Client: What is the target?

Consultant: It is HPr, a small bacterial phosphocarrier protein.

Client: Here is the target sequence: MVSRIIEITNKSGLHVRPAARLSKAAEHCSSKVEIVYEGTVINAKSLLNIVSKAIAKGTEVELRCTGTNEEEDLEYMAEAFQNLE

And here is the starting antibody Fv: VH: DVQLQESGPSLVKPSQTLSLTCSVTGDSITTNSWSWIRKFPGNRLEYMGYVLDDGGSGYNPSLKSRISITRDTSKNQYYLDLNSVTTEDTATYYCANDKLDYWGQGTLVTVSA VL: DIVLTQSPATLSVTPGNSVSLSCRASQSIDELLHWYQQKSHESPRLLIKYADLLASGIPSRFRGRGRGTRFRLSINSVETEDFGMYFCQQILNLIMTFGGGTKLEIK

This is the structural model for those sequences.
Amino acid sequence: MVSRIIEITNKSGLHVRPAARLSKAAEHCSSKVEIVYEGTVINAKSLLNIVSKAIAKGTEVELRCTGTNEEEDLEYMAEAFQNLE
Amino acid sequence: DVQLQESGPSLVKPSQTLSLTCSVTGDSITTNSWSWIRKFPGNRLEYMGYVLDDGGSGYNPSLKSRISITRDTSKNQYYLDLNSVTTEDTATYYCANDKLDYWGQGTLVTVSA
Amino acid sequence: DIVLTQSPATLSVTPGNSVSLSCRASQSIDELLHWYQQKSHESPRLLIKYADLLASGIPSRFRGRGRGTRFRLSINSVETEDFGMYFCQQILNLIMTFGGGTKLEIK
């Protein structure tokens, strides 16, 4: 398992459209991809679970990737977070 | 692998409450969110609502205050209650995960006097 | 209130030929659209996620594309197992809606 702290910087936070971008990106990963927010572990491949947490701009979350390609998937997902609008 | 199975009555009288159970195996219901969908005669699909990984619920506005979706984590089951049914509620009812890539087999419920 | 209109309602095809199914949204939904197949007496099966992402275990003869209001599902070299109903679904709203479906039948 590898992880990184990510600050949510996009204007709307993790609403449906940004959350869908993250979920779609996570679906490209072979790793298990999780977002940890305030002690809650969120399956990043689930759009509904991401949106339901109402994670706002300025929040720090832990991005976790677990699997054979976990290091590549972590970088891929970290880039997806940075490209949110 | 995750498996879902619907159970409940196949016949319900008008004005009664339709109650269905979805039993989940192969995963804990607390690690995901879960859905109810129905298919009417004539092949129309309707998304009814969901229960979240934290136990919260959301519902299709067309079902308004008639619907309740709840869960029992100790039994690894979640439930559909649909109040005040009419013949228009006759449909095949499916449980599924939130991504809709795992579905139960479906159960036909007929609402008839 | 997002309405999905699928066309044609019925599509007849000889196995081995290719087809394209259409789904139109009443407003832009970006790529937030899924496709499902439902054969007789079976549960729906997820085919395509997010307009163009092939779901797990789905043959590569299925392809999705589109963005905004216009979406297509293509099936190259239709096989006899492909006959049935096809539904699009928008996921922009958390309470999702489905299109009315396209019936794919043998010619």

Where is the site?

Consultant: It is mostly helical, spanning target Val16 to His28 and Leu47 to Lys53, with loop residues Lys45 and Ser46 alongside. Numbering runs sequentially along each chain, with no antibody scheme. Every structure and binding effect here is computed, not measured.

Client: The first mutant has glutamine in place of light-chain Asp30, which forms a salt bridge with target Arg17. True or false: this would boost predicted affinity.

Consultant: False; predicted affinity goes down. Glutamine still rests against Arg17, but the charge pairing is gone, which probably explains the loss. The starting design remains the current lead.

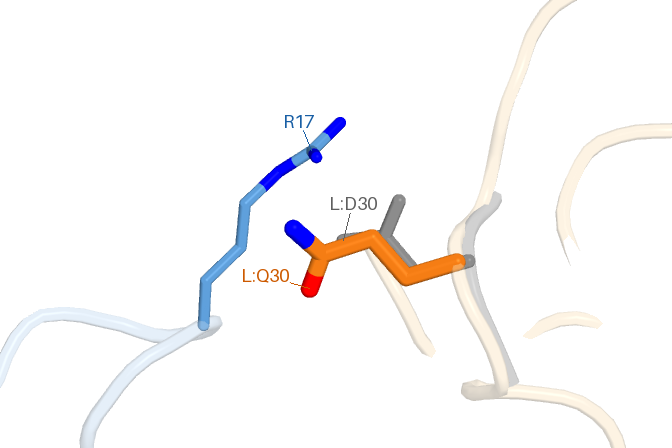
Glutamine in place of light-chain Asp30 beside target Arg17, with the old side chain gray, the new one orange and target residues blue. These views use one predicted model apiece and draw its polar contacts as dashes; the text counts only contacts that most of the models share.

Client: Take arginine in place of heavy-chain Ser33 and tyrosine in place of heavy-chain Lys99. The serine touches target Leu48 and hydrogen-bonds to Asn49; the lysine pairs with target Glu27. True or false: these weaken modelled binding.

Consultant: True, it becomes weaker in the model. Arginine meets target Leu48 and tyrosine meets Ser46, but both polar links vanish, and heavy-chain Tyr50 and Leu52 lose their packing. The bulky arginine may crowd them out, though neither change is isolated.

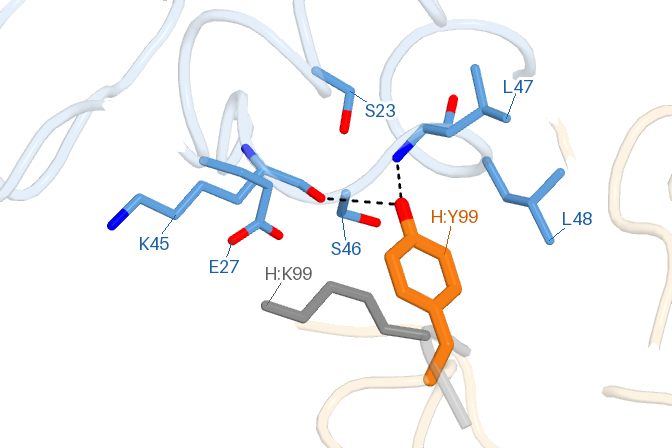
Tyrosine in place of heavy-chain Lys99, with target Glu27, Lys45, Ser46 and Leu48.

Client: Heavy-chain Tyr50 lies against target Leu48. Classify asparagine in its place as affinity-enhancing, affinity-reducing or neutral.

Consultant: Neutral, by prediction. Asparagine still reaches Leu48, suggesting that the ring is dispensable. The tyrosine stays.

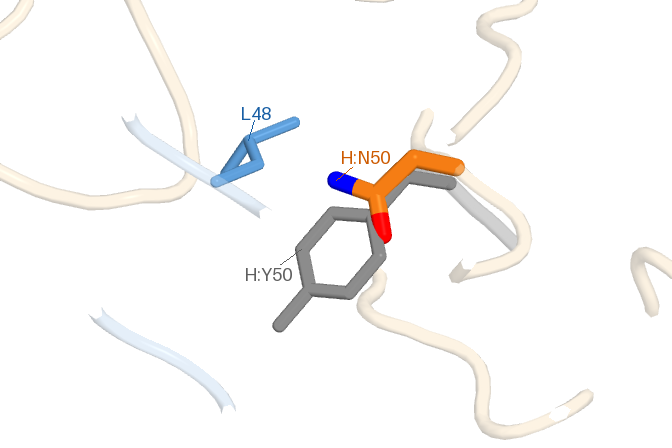
Asparagine in place of heavy-chain Tyr50, with target Leu48.

Client: Light-chain Tyr50 hydrogen-bonds to target Ser23 and leans on Lys24. Should I expect lysine in its place to leave binding intact, or change it?

Consultant: Expect it to become far worse. No reliable bound arrangement emerges, so new contacts cannot be described. Plausibly, losing the ring and putting a positive charge near target Lys24 both hurt.

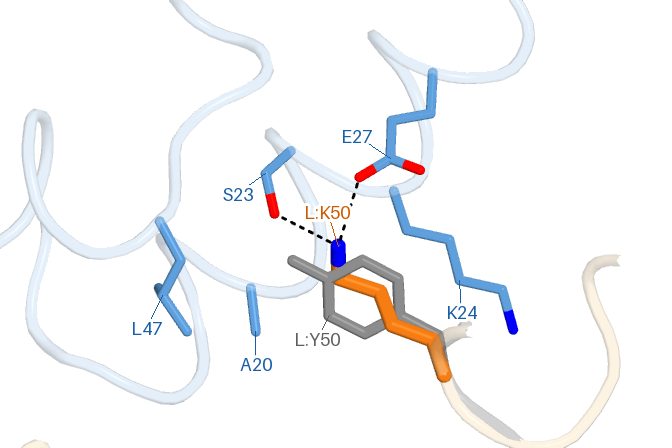
Lysine in place of light-chain Tyr50, with target Ala20, Ser23, Lys24 and Glu27.

Client: Heavy-chain Leu52 covers target Leu48 and Ser52. True or false: aspartate in its place would raise predicted affinity.

Consultant: False; predicted affinity falls. Aspartate only grazes target Ser52, and light-chain Ile91 comes away from target Leu47. A short, charged group is probably poor cover for this partly hydrophobic patch.

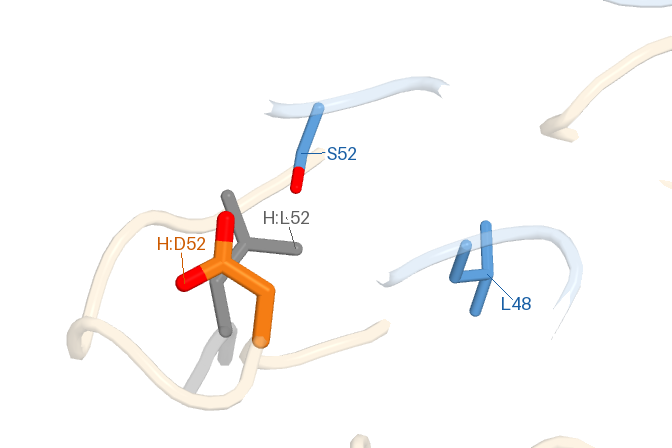
Aspartate in place of heavy-chain Leu52, with target Leu48 and Ser52.

Client: Consider glutamate in place of heavy-chain Lys99, the salt-bridge partner of target Glu27. True or false: this makes a weaker binder in the model.

Consultant: False, it is predicted to bind more strongly, and it becomes the current lead. Glutamate lies against target Lys45, whose positive charge may suit it. Yet it also sits near the like-charged Glu27, so the contacts do not fully explain the gain.

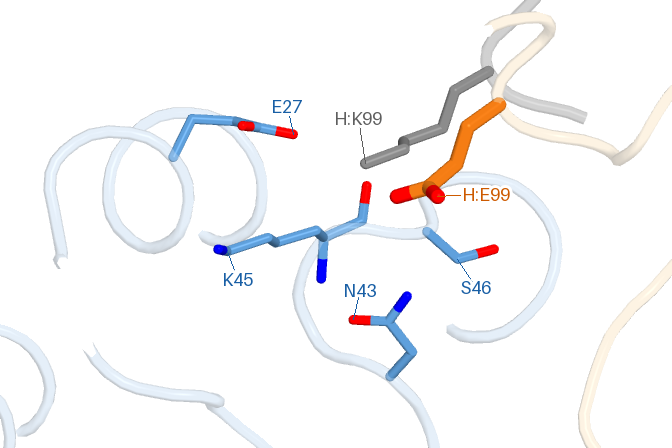
Glutamate in place of heavy-chain Lys99, with target Glu27, Asn43, Lys45 and Ser46.

Client: On that background, how would you classify aspartate in place of heavy-chain Leu52, which contacts target Leu48 and Ser52?

Consultant: Affinity-reducing, as computed. Aspartate hardly reaches target Ser52. Heavy-chain Asp54 gains a salt bridge with target Lys53, and heavy-chain Glu99 moves from target Glu27 and hydrogen-bonds to Asn43, but these apparently cannot repay the lost packing.

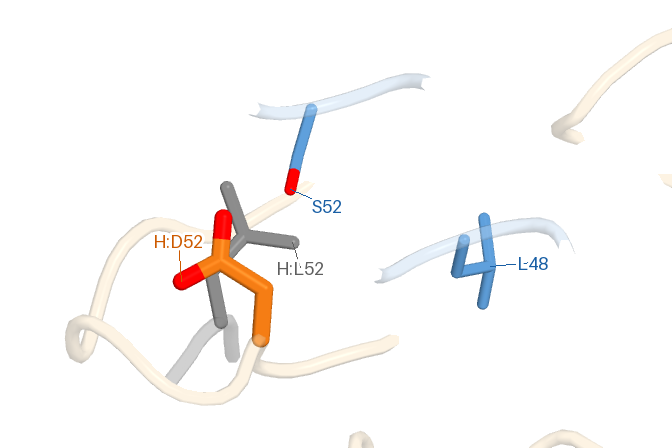
Aspartate in place of heavy-chain Leu52, with target Leu48 and Ser52.

Client: Should I expect asparagine in place of that same leucine to preserve binding, or alter it?

Consultant: Alter it, for the worse, the prediction says. Asparagine also just brushes target Ser52, and heavy-chain Glu99 leaves target Lys45 and Glu27. Since asparagine is uncharged, lost hydrophobic contact looks like the shared problem.

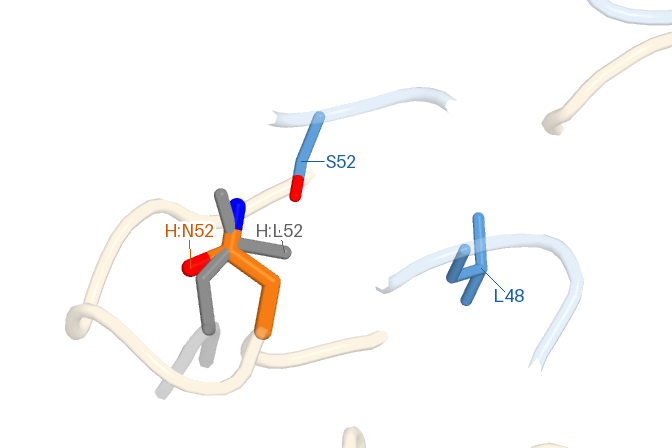
Asparagine in place of heavy-chain Leu52, with target Leu48 and Ser52.

Client: Now take serine in place of both heavy-chain Asp98 and light-chain Ile91. The aspartate hydrogen-bonds to target Ser46 and touches Leu48; the isoleucine meets target Leu47. True or false: the pair would boost predicted affinity.

Consultant: True, predicted affinity goes up, making this the current lead. Heavy-chain Ser98 keeps both contacts, while light-chain Ser91 merely skims target Val16 and Leu47. Heavy-chain Glu99 leaves target Glu27 and Lys45 and hydrogen-bonds to Ser46. Less crowding of negative charge may help, but neither change can be credited alone.

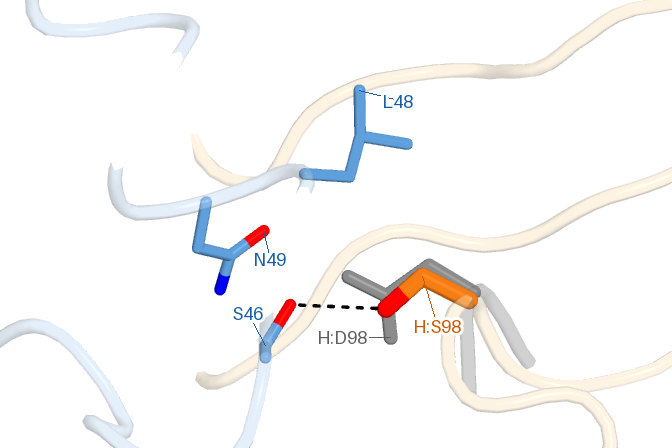
Serine in place of heavy-chain Asp98, with target Ser46, Leu48 and Asn49.

Client: This mutant has valine in place of light-chain Leu53, which touches target Lys24 and His28, and aspartate in place of light-chain Asn93, which has no steady contact. True or false: modelled binding weakens.

Consultant: False; modelled binding barely shifts. Valine keeps both contacts, aspartate makes no lasting ones, and light-chain Tyr50 adds contact with target Glu27. A smaller hydrophobe seems adequate, but neither change is kept.

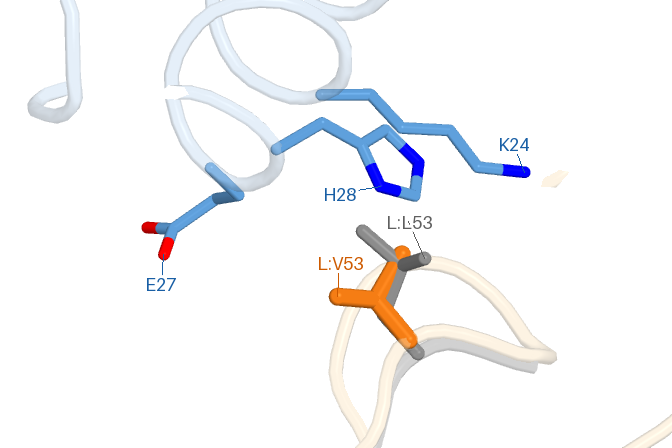
Valine in place of light-chain Leu53, with target Lys24, Glu27 and His28.

Client: In the current lead, heavy-chain Leu52 still sits on target Leu48 and Ser52. Is aspartate in its place enhancing, reducing or neutral here?

Consultant: It is predicted to reduce affinity. Aspartate scarcely touches either residue. Heavy-chain Asp53 gains contact with target Asn49, and heavy-chain Asp54 pairs with target Lys53, yet neighboring gains again seem no substitute for leucine.

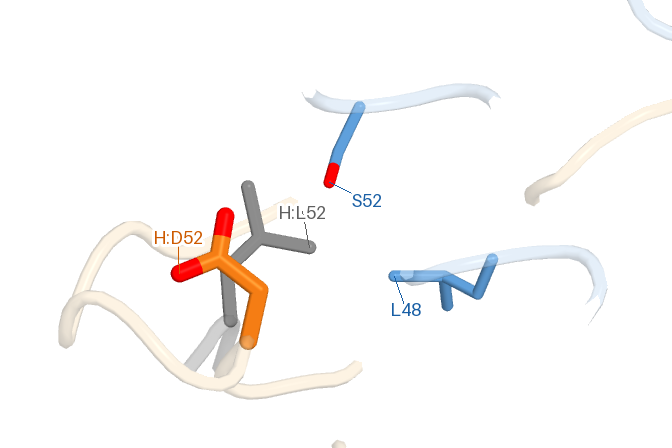
Aspartate in place of heavy-chain Leu52, with target Leu48 and Ser52.

Client: Heavy-chain Asp54 has no steady target contact in the current lead. Should I expect asparagine in its place to affect binding?

Consultant: Expect it to stay intact. Asparagine makes no stable contact either, so the charge probably matters little. The aspartate stays.

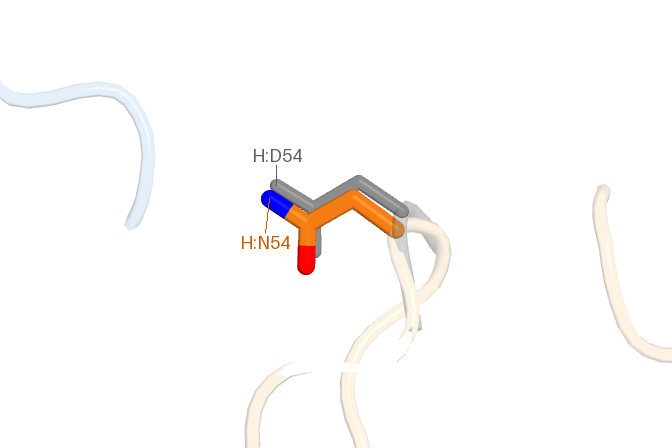
Asparagine in place of heavy-chain Asp54, with no target residue near enough to draw.

Client: Light-chain Leu32 rests on target Ala20. True or false: isoleucine in its place would increase computed affinity.

Consultant: True, computed affinity rises, and this is now the current lead. Isoleucine keeps the Ala20 contact, and light-chain Glu31 settles against target Lys24. Branching closer to the backbone may fit this helix face better.

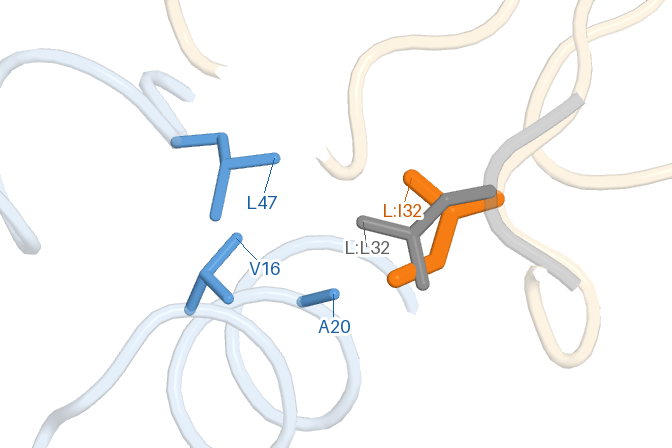
Isoleucine in place of light-chain Leu32, with target Val16, Ala20 and Leu47.

Client: Take asparagine in place of heavy-chain Asp54 with valine in place of light-chain Ile95. Neither original steadily touches the target. True or false: predicted binding gets weaker.

Consultant: False; the prediction hardly moves. Neither new residue engages the target, which likely explains it, though heavy-chain Ser33 slips off target Leu48. Neither change is carried forward.

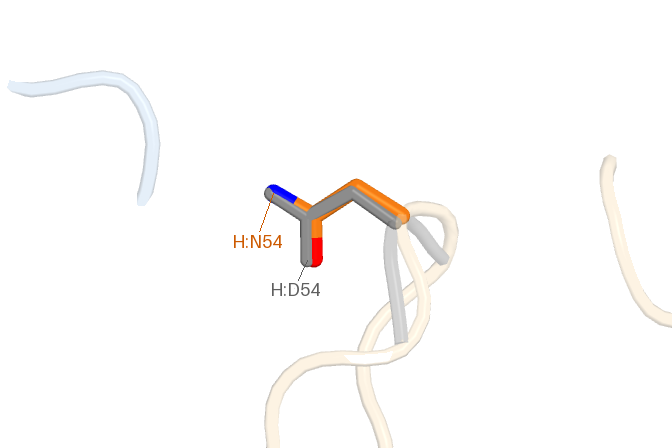
Asparagine in place of heavy-chain Asp54, with no target residue within drawing range.

Client: Heavy-chain Thr30 also lacks a steady target contact. How would you classify alanine in its place?

Consultant: Neutral in the model. Alanine makes no regular contact either, so presumably little is at stake. The current lead stands.

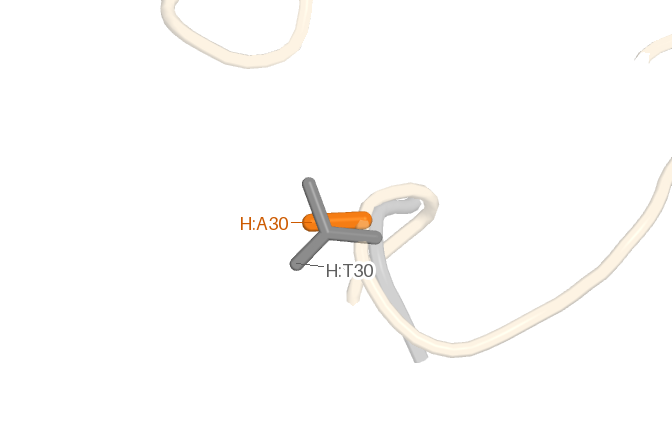
Alanine in place of heavy-chain Thr30, with no target residue close enough to show.

Client: Consider valine in place of heavy-chain Tyr50, which meets target Leu48, and glycine in place of light-chain Asp30, which pairs with target Arg17. Should I expect binding to hold or change?

Consultant: Expect a change for the worse. Valine still meets Leu48, but glycine barely reaches Arg17. Heavy-chain Ser33 loses its packing on target Leu48, and light-chain Leu94 on target Val51. Light-chain Glu31 gains a salt bridge with target Lys24, and light-chain Arg67 moves away from target Arg21. The broken Arg17 pairing is a likely cause, given the glutamine mutant, but valine may contribute.

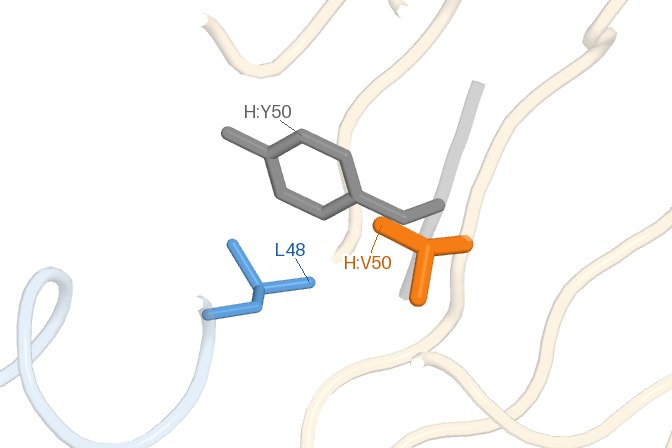
Valine in place of heavy-chain Tyr50, with target Leu48.

Client: Which design is best overall?

Consultant: The one with heavy-chain Ser98 and Glu99 plus light-chain Ile32 and Ser91. Its predicted binding is far better than the start's, and its interface is modelled confidently.

Its sequence is: VH: DVQLQESGPSLVKPSQTLSLTCSVTGDSITTNSWSWIRKFPGNRLEYMGYVLDDGGSGYNPSLKSRISITRDTSKNQYYLDLNSVTTEDTATYYCANSELDYWGQGTLVTVSA VL: DIVLTQSPATLSVTPGNSVSLSCRASQSIDEILHWYQQKSHESPRLLIKYADLLASGIPSRFRGRGRGTRFRLSINSVETEDFGMYFCQQSLNLIMTFGGGTKLEIK

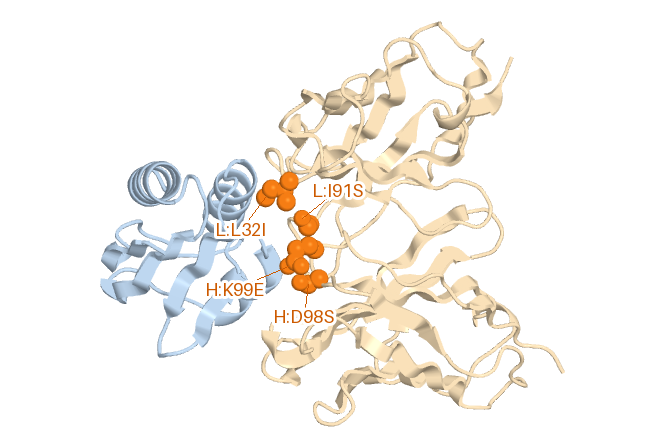
The final complex, with the target pale blue, the binder pale orange and side chains that differ from the start as orange spheres.

Client: So what does this target want from a binder?

Consultant: The predictions favor hydrophobic cover flanked by matched charges. That means leucine at heavy-chain 52 over target Leu48 and Ser52, isoleucine at light-chain 32 on target Ala20, and tyrosine at light-chain 50 against target Ser23 and Lys24. They favor an acid at light-chain 30 for target Arg17, and glutamate over lysine at heavy-chain 99, near target Ser46. Serines at heavy-chain 98 and light-chain 91 are supported only as a pair.

Other salt bridges persist but are untested: heavy-chain Asp53 with target Lys53, light-chain Asp52 with target Lys24, and light-chain Lys49 with target Glu27. The predictions argue against short polar residues at heavy-chain 52, removing the charge at light-chain 30, combining heavy-chain Arg33 with Tyr99 and, most strongly, lysine at light-chain 50.